Nanobody edits against a RelE/StbE toxin

The target is the RelE/StbE replicon stabilization toxin of a Candidatus Saccharibacteria bacterium.

Target sequence: MKAKLVFTKKAQKELGRLDAQTRKRIAIKLQYYLEQEKPLEHARPLVHSSLGSFRFRVGHYRIAFDKEGSKYVVVSVIHRKNAYKK

Starting nanobody, numbered sequentially along the chain: QVQLQESGGGLVQPGGSLRLSCAASGSTFLISTMGWYRQVPGKERELVATISFDGSTKFADSARGRFTISRGNAKNTVYLQMNNLKPEDTAVYYCWSRWGTSPAWSTWGQGTQVTVSS

Predicted structure:
């Protein structure tokens, strides 16, 4: 079953603040992760976090998400310096 | 996942102009390449124009110089301005979207008819 990618309104606003080159790098890497047989093996589980259940890394950015069946719901796209602010 | 809805098609005389719009709903617009393809019955869909999310564009030879493509990120909308229309431009025009680099992540609209006739 093919993975689906969704961004929350908050994550879309965060994407919109990034320049196009950074959005391109994020998109390419997310596509790479989601095309793997086991995408969650490339993610770090987030324990006791309101920022989502998992995190992908793309350069200096952290992509927090929840998985709902085949759907990957990105809840935040933030620079690593600002990650983990509960 | 995006859903695509085209508008702006219709009947126009040769030499006329039309502006097609494609409203994208869904959350991946800012990481998507958008574009337009067209199809004449009995033939394959052919590329007309694309615009990447960084603003770079690509045109088929038949469209170059007559058509322009633009995107409004605030409205999640892509536009195809078609000038100096010719009868051979008559086709169903489909909005198209792909995020990332793989064609497996593409989505199509339902199409809008453009007819160029006297």
């Amino acid at each position: 079953m093919k993975a689906k990618l969704v961004f929350t309104k908050k994550a879309q606003k965060e994407l919109g603040r990034l320049d196009a080159q950074t959005r391109k790098r994020i998109a390419i890497k997310l596509q790479y992760y989601l095309e793997q047989e086991k995408p969650l093996e490339h993610a770090r589980p987030l324990v006791h976090s309101s920022l989502g259940s998992f995190r992908f890394r793309v350069g200096h950015y952290r992509i927090a998400f929840d998985k709902e069946g085949s759907k990957y719901v990105v809840v935040s796209v933030i620079h690593r310096k600002n990650a983990y602010k509960k | 996942q995006v859903q695509l809805q085209e508008s702006g098609g219709g009947l126009v005389q040769p030499g006329g102009s039309l502006r097609l719009s494609c409203a994208a709903s869904g959350s991946t617009f800012l990481i998507s390449t958008m574009g337009w393809y067209r199809q004449v019955p009995g033939k394959e869909r052919e590329l007309v124009a694309t615009i990447s999310f960084d603003g770079s564009t690509k045109f088929a030879d038949s469209a170059r110089g007559r058509f322009t493509i633009s995107r409004g990120n605030a409205k999640n909308t892509v536009y195809l301005q078609m000038n100096n229309l010719k009868p051979e431009d008559t086709a169903v025009y489909y909005c198209w979207s792909r995020w990332g680099t793989s064609p497996a992540w593409s989505t199509w609209g339902q199409g809008t008819q453009v007819t160029v006739s006297s």

All structures and binding effects described here are computed predictions, not measurements.

Candidate 1. The starting binder, our initial baseline, receives glutamate in place of Ser27 (CDR1) and serine in place of Gly100 (CDR3). Ser27 rests against target Val6, Phe7 and Gln12 and hydrogen-bonds to the Phe7 backbone; Gly100 grazes target Gln31. Should this candidate be considered a downgrade? Prediction: Yes, a large one. No reliable binding pose emerges. Glutamate may be too long to reproduce serine's bond to the target strand, though either edit could be responsible.

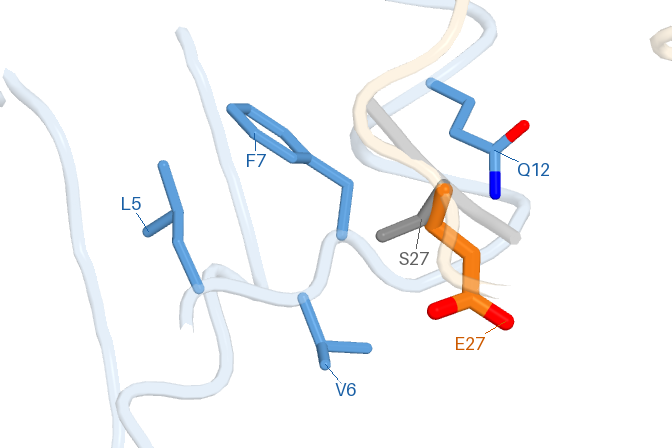
Glutamate in place of Ser27 near target Val6, Phe7 and Gln12, with the old side chain gray, the new one orange and target residues blue. Throughout, dashed lines are the polar contacts of just the one model drawn; a bond that most other predictions lack is treated as absent in the text.

Candidate 2. The same binder sites, beside target Phe7 and Gln31 respectively, take tyrosine in place of Ser27 and arginine in place of Gly100. Gain, loss or no change? Prediction: A large loss. The binder's placement becomes uncertain. Both edits put bulky side chains where small residues approach the target, so crowding is plausible.

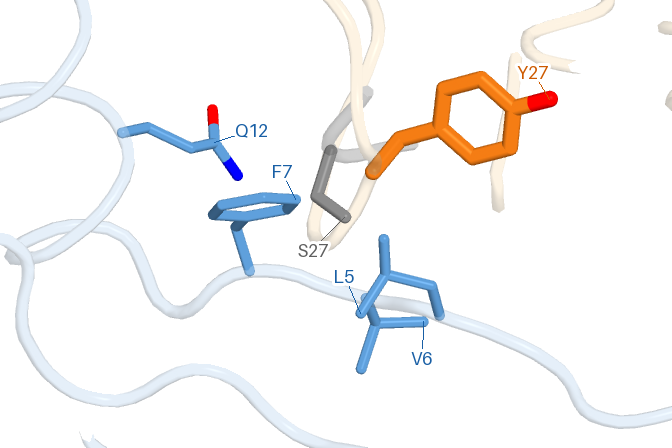
Tyrosine in place of Ser27, with target Val6, Phe7 and Gln12.

Candidate 3. The only edit is glycine in place of Thr28, a CDR1 residue lying against target Leu5 and Phe7. Does it improve on the baseline? Prediction: No, it is a step backward, with no dependable pose. Glycine probably leaves that hydrophobic patch less covered and loosens the loop.

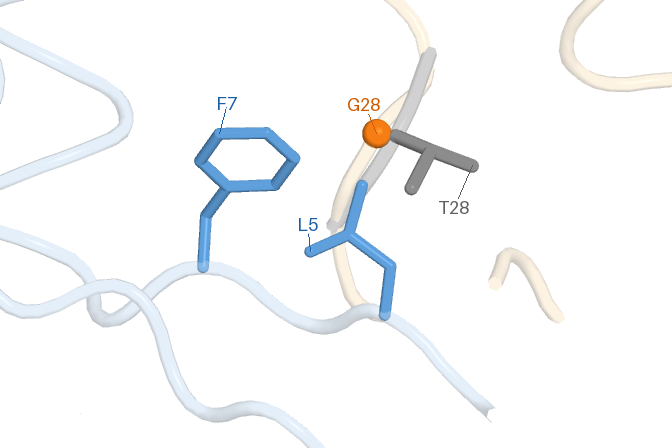
Glycine in place of Thr28, with target Leu5 and Phe7.

Candidate 4. The binder takes lysine in place of Gly26 (CDR1), which has no lasting target contact, and aspartate in place of Ala104 (CDR3), which brushes target Lys2. Is complex formation favored or disfavored? Prediction: Strongly disfavored. Aspartate beside lysine suggests a salt bridge, but no trustworthy complex emerges, and the sparse original contacts do not explain why.

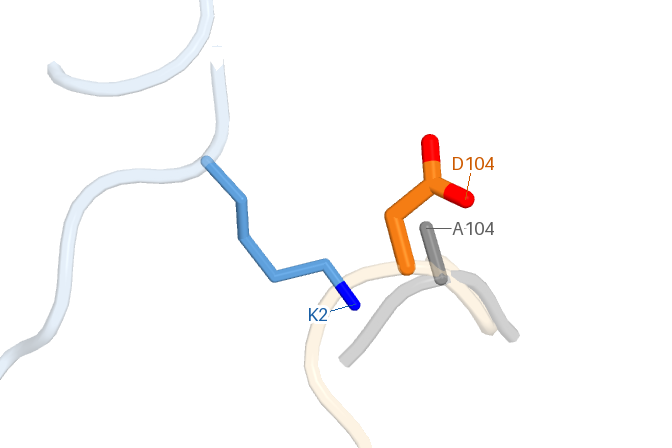
Aspartate in place of Ala104, with target Lys2.

Candidate 5. CDR3 receives leucine in place of Gly100, at the edge of target Gln31, and arginine in place of Trp105. The tryptophan covers target Lys2, Ala3, Gln31, Leu34 and Glu35, hydrogen-bonding to the last. Do these edits reduce the binder's hold? Prediction: Yes, the hold is reduced. The pose is unresolved. Leucine may crowd the loop, or arginine may sit poorly near target Lys2 despite the nearby glutamate.

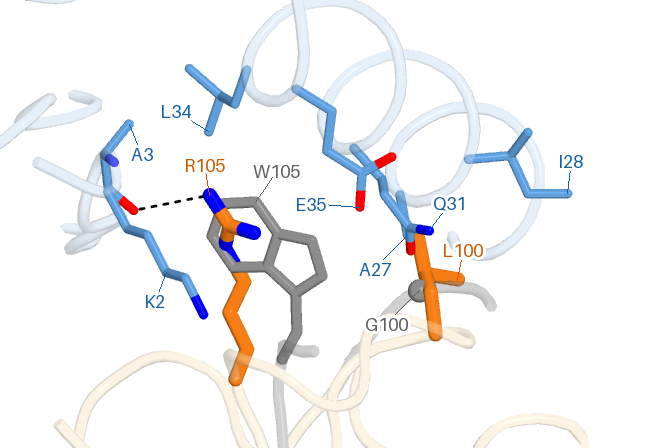
Arginine in place of Trp105 and leucine in place of Gly100, with target Lys2, Gln31, Leu34 and Glu35.

Candidate 6. The edits are methionine in place of Ser27, the binder's link to the target Phe7 backbone, and glutamate in place of Phe53 (CDR2). Phe53 lies across target Ala20, Arg23 and Lys24, its backbone bonding to Arg23. Will this candidate bind worse? Prediction: Yes, worse. No clear pose is found. Methionine lacks serine's hydroxyl, and glutamate, though complementary in charge, may cover the long arginine and lysine side chains less well than a ring.

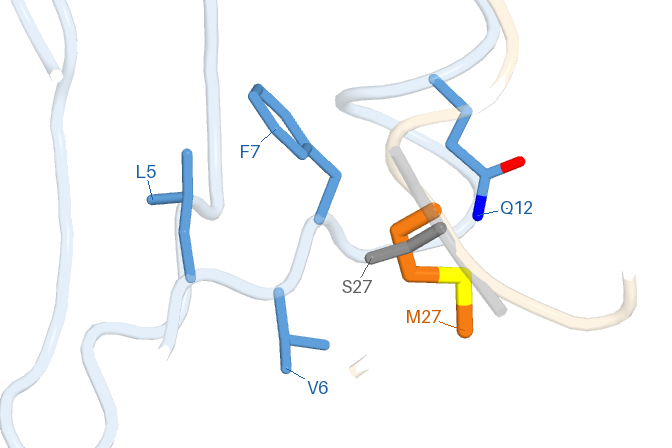
Methionine in place of Ser27, with target Val6, Phe7 and Gln12.

Candidate 7. The binder takes asparagine in place of Phe53, over target Arg23 and Lys24, and glutamate in place of Trp105, which bonds to target Glu35. Is this a downgrade from the baseline? Prediction: Yes, a severe one, without a credible pose. Losing the ring at 53 or bringing a negative charge toward target Glu35 could each account for it.

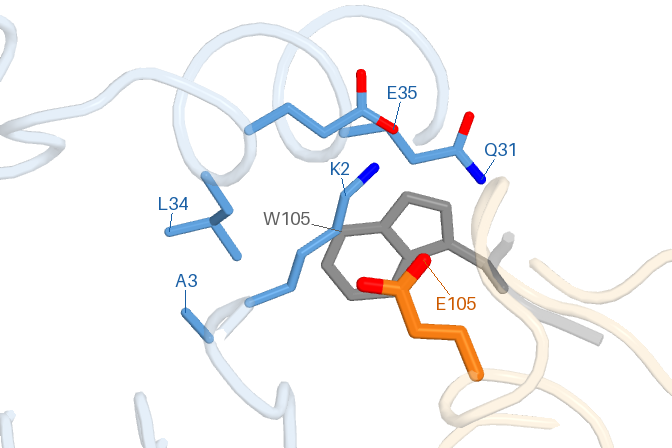
Glutamate in place of Trp105, with target Lys2, Gln31 and Glu35.

Candidate 8. CDR3 gets phenylalanine in place of Trp99 and glycine in place of Ser102. Trp99 spans target Leu5, Ala27, Leu30, Gln31 and Leu34, and both binder residues bond to Gln31 through their backbones. Gain, loss or no change? Prediction: Loss. The complex is poorly defined. The smaller ring may underfill this largely hydrophobic surface, or glycine may make the loop too flexible.

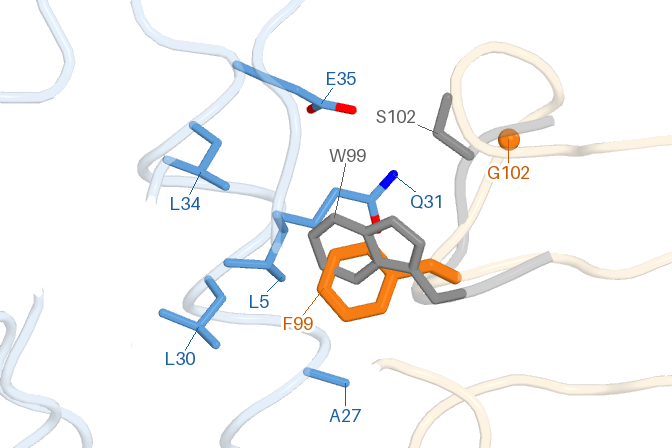
Phenylalanine in place of Trp99 and glycine in place of Ser102, with target Leu5, Leu30, Gln31 and Leu34.

Candidate 9. The binder receives glutamate in place of Asp54 (CDR2), which skims target Ala20, and asparagine in place of Trp105, with its broad contact from target Lys2 to Glu35. Is this an improvement? Prediction: Yes, an improvement, and both edits enter the baseline. Glu54 now leans on target Ala20, and Asn105 hydrogen-bonds to target Gln31. Binder Phe53 loses its backbone bond to Arg23, while binder Trp99 and Thr101 leave target Leu34 and Ile28, respectively. Glutamate's reach or asparagine's new bond may compensate; their shares cannot be separated.

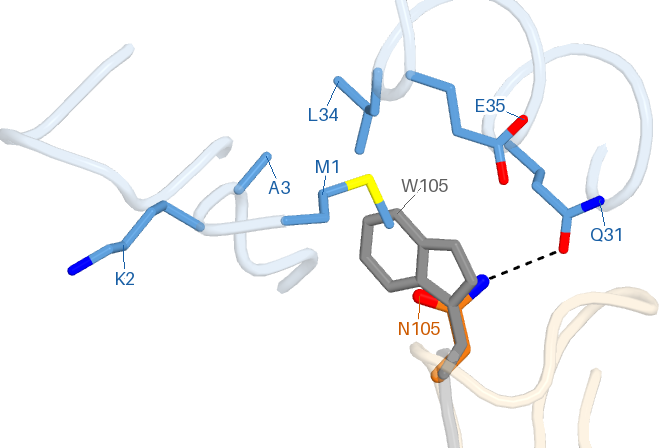
Asparagine in place of Trp105, with target Lys2, Gln31, Leu34 and Glu35.

Candidate 10. CDR1 takes glycine in place of Ser27, which bonds to the target Phe7 backbone, and aspartate in place of Thr28, which touches target Leu5 and Phe7. Is complex formation favored or disfavored? Prediction: Heavily disfavored. The binder finds no settled position. Removing a hydroxyl and placing a charge against hydrophobic residues are both likely liabilities.

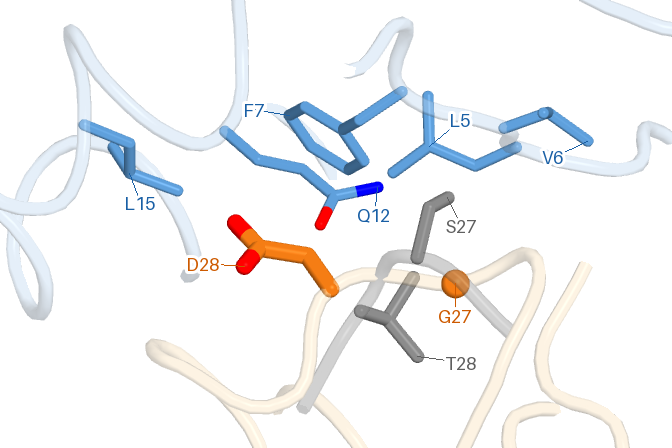
Glycine in place of Ser27 and aspartate in place of Thr28, with target Leu5, Phe7 and Gln12.

Candidate 11. The binder gets phenylalanine in place of Thr28, next to target Leu5 and Phe7, and leucine in place of Asn105, which bonds to target Gln31. Does the hold weaken? Prediction: Yes, greatly, and the pose is uncertain. The ring may be too large for threonine's space, and leucine's side chain cannot hydrogen-bond.

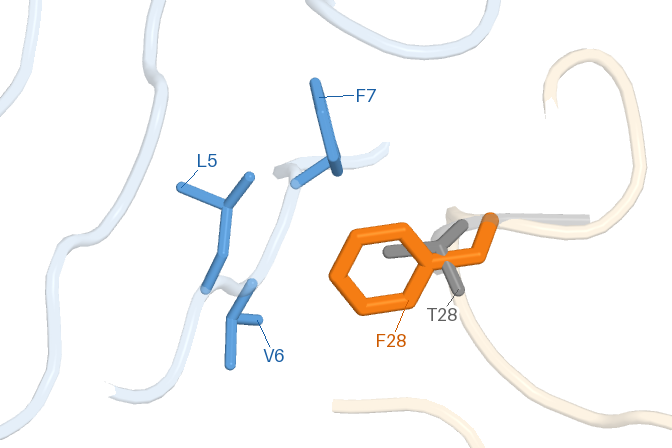
Phenylalanine in place of Thr28, with target Leu5, Val6 and Phe7.

Candidate 12. The single edit is valine in place of Leu30 (CDR1). In the current baseline, leucine contributes only a backbone bond to target Arg23. Will the candidate bind worse? Prediction: No, better, so valine is carried forward. Val30 keeps that bond and nestles against target Leu15, which binder Ile31 stops touching. The shorter hydrophobic side chain probably fits this part of the helix more neatly.

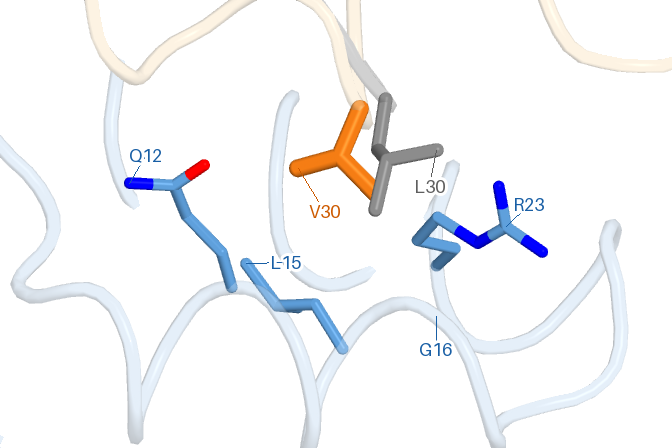
Valine in place of Leu30, with target Leu15 and Arg23.

Candidate 13. The binder takes leucine in place of Phe53, over target Ala20, Arg23 and Lys24, and isoleucine in place of Thr101 (CDR3), whose backbone and side chain both bond to target Gln31. Should this count as a downgrade? Prediction: Yes, a large one. No convincing pose results. Both replacements are hydrophobic, but leucine lacks the flat ring and isoleucine lacks the hydroxyl, and either could matter.

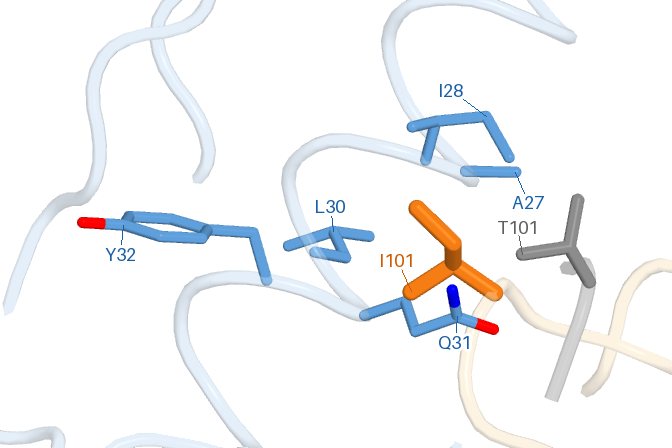
Isoleucine in place of Thr101, laid onto the earlier design's pose, with target Ile28 and Gln31.

Candidate 14. CDR1 receives leucine in place of Ile31, which sits against target Phe7, Arg23 and Ala27. Gain, loss or no change? Prediction: A large loss, with no reliable placement. The two residues differ only in branching, and the contacts do not explain so large an effect; the loop's shape may be sensitive here.

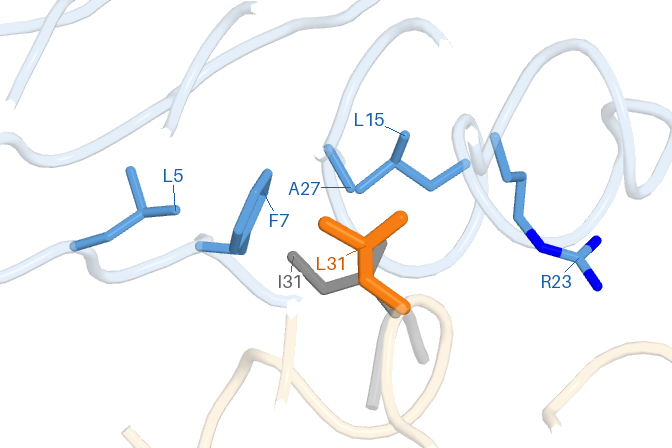
Leucine in place of Ile31, with target Phe7, Arg23 and Ala27.

Candidate 15. The binder gets aspartate in place of Phe53, which covers target Ala20, Arg23 and Lys24, and glutamate in place of Asn105, a partner of target Gln31. Does this improve on the baseline? Prediction: No, it is a long step backward. The pose is undetermined. As in candidate 7, the missing ring and an acid near target Glu35 are both suspects.

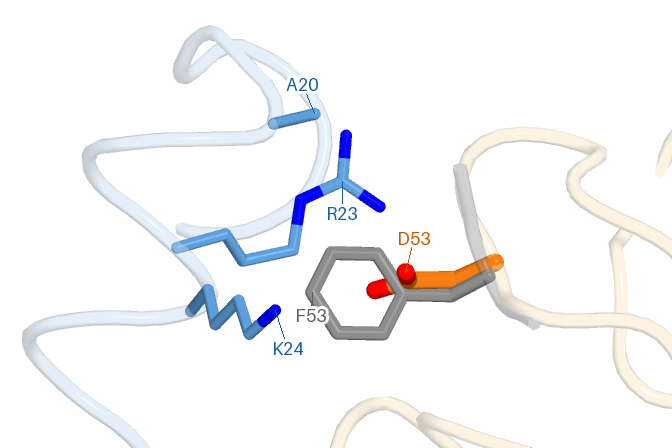
Aspartate in place of Phe53, laid onto the earlier design's pose, with target Ala20, Arg23 and Lys24.

Candidate 16. The edit is glutamate in place of Ser102, the CDR3 residue whose backbone bonds to target Gln31. Is complex formation favored or disfavored? Prediction: Strongly disfavored. Glu102 presses against target Glu35, the Gln31 bond disappears, and binder Ala104 loses a backbone bond to target Lys2. Repulsion between the two acids probably displaces the loop.

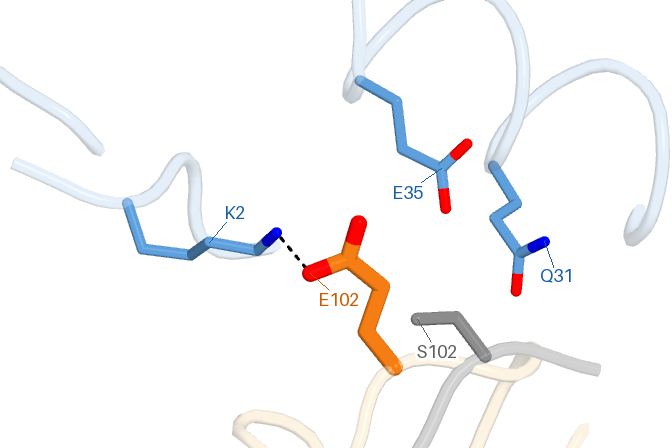
Glutamate in place of Ser102, with target Lys2, Gln31 and Glu35.

Candidate 17. The binder takes aspartate in place of Ser27, bonded to the target Phe7 backbone, and leucine in place of Gly100, lightly touching target Ile28 and Gln31. Is the hold reduced? Prediction: Yes, sharply. No well-defined complex appears. Aspartate may not substitute for serine's hydroxyl, and leucine may lack room, though neither edit is tested alone.

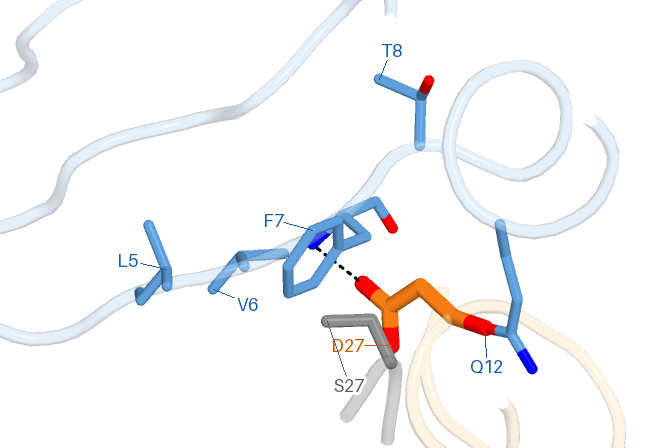
Aspartate in place of Ser27, with target Val6, Phe7 and Gln12.

Candidate 18. CDR1 receives leucine in place of Gly26, which makes no persistent target contact, and leucine in place of Ile31, which meets target Phe7, Arg23 and Ala27. Will this candidate bind worse? Prediction: No, better, and both edits join the baseline. Leu31 keeps those contacts and adds target Leu15, while binder Thr28 loses target Leu5. Leu26 still has no steady partner, yet it alone distinguishes this candidate from candidate 14. It may shape the loop so that Leu31 fits.

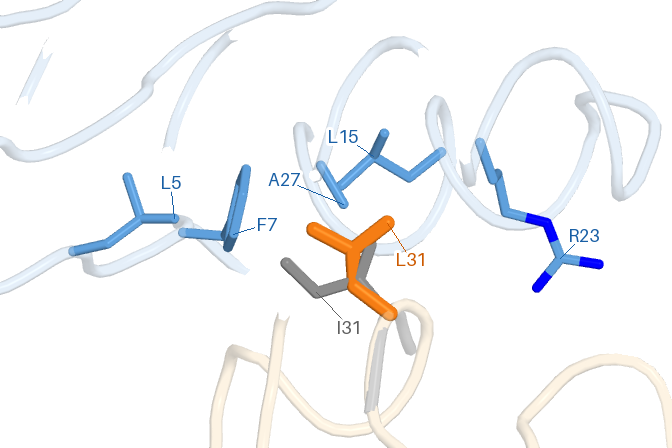
Leucine in place of Ile31, with target Phe7, Leu15, Arg23 and Ala27.

Candidate 19. The binder gets threonine in place of Val30, which contacts target Leu15 and Arg23 and bonds to the latter, and asparagine in place of Ser102, bonded through its backbone to target Gln31. Is this a downgrade? Prediction: Yes, a large one. Thr30 only grazes its partners, and Asn102 merely brushes target Glu35; both backbone bonds vanish. Binder Glu54 also leaves target Ala20, and binder Asn105 loses its Gln31 bond. A hydroxyl facing Leu15 or added bulk at 102 may unseat the binder.

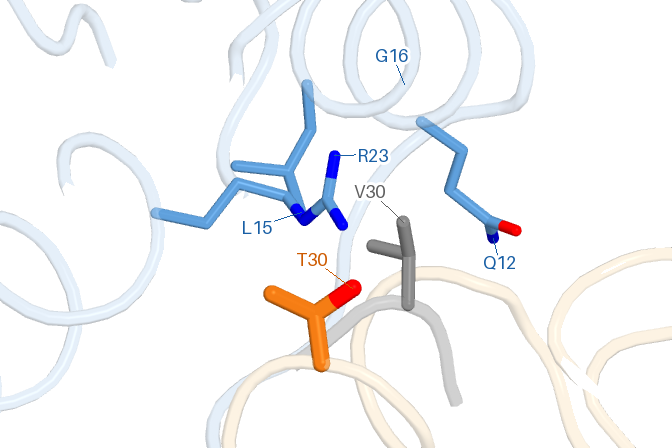
Threonine in place of Val30, with target Leu15 and Arg23.

The best design overall is candidate 18, carrying Leu26, Val30, Leu31, Glu54 and Asn105. It is predicted to bind far better than the starting nanobody, with a confidently modelled interface.

Final sequence: QVQLQESGGGLVQPGGSLRLSCAASLSTFVLSTMGWYRQVPGKERELVATISFEGSTKFADSARGRFTISRGNAKNTVYLQMNNLKPEDTAVYYCWSRWGTSPANSTWGQGTQVTVSS

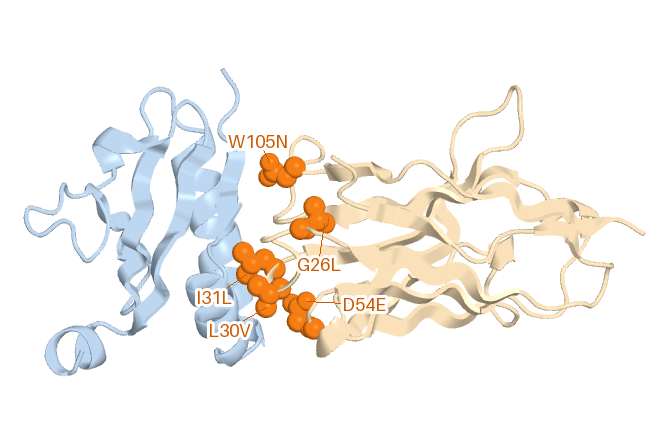
The final complex, with the target pale blue, the binder pale orange and side chains that differ from the start as orange spheres.

The predictions favor a binder whose CDR1 fits closely against target Phe7 and Leu15. That means a small hydroxyl side chain at 27 to bond with the target strand, threonine at 28, a compact hydrophobic valine at 30, and leucine at 31 provided leucine also occupies 26. In CDR2 they favor an aromatic ring at 53 over target Ala20, Arg23 and Lys24, with glutamate alongside at 54. In CDR3 they favor tryptophan at 99 against target Leu5 and Leu30, glycine at 100, and hydrogen bonds to target Gln31 from Thr101, Ser102 and Asn105.

They argue against an acid at binder position 102 beside target Glu35, and against glycine at 28. Replacing Ser27, Phe53 or Gly100, or putting glutamate at 105, also fares poorly every time, although that evidence comes only from paired edits.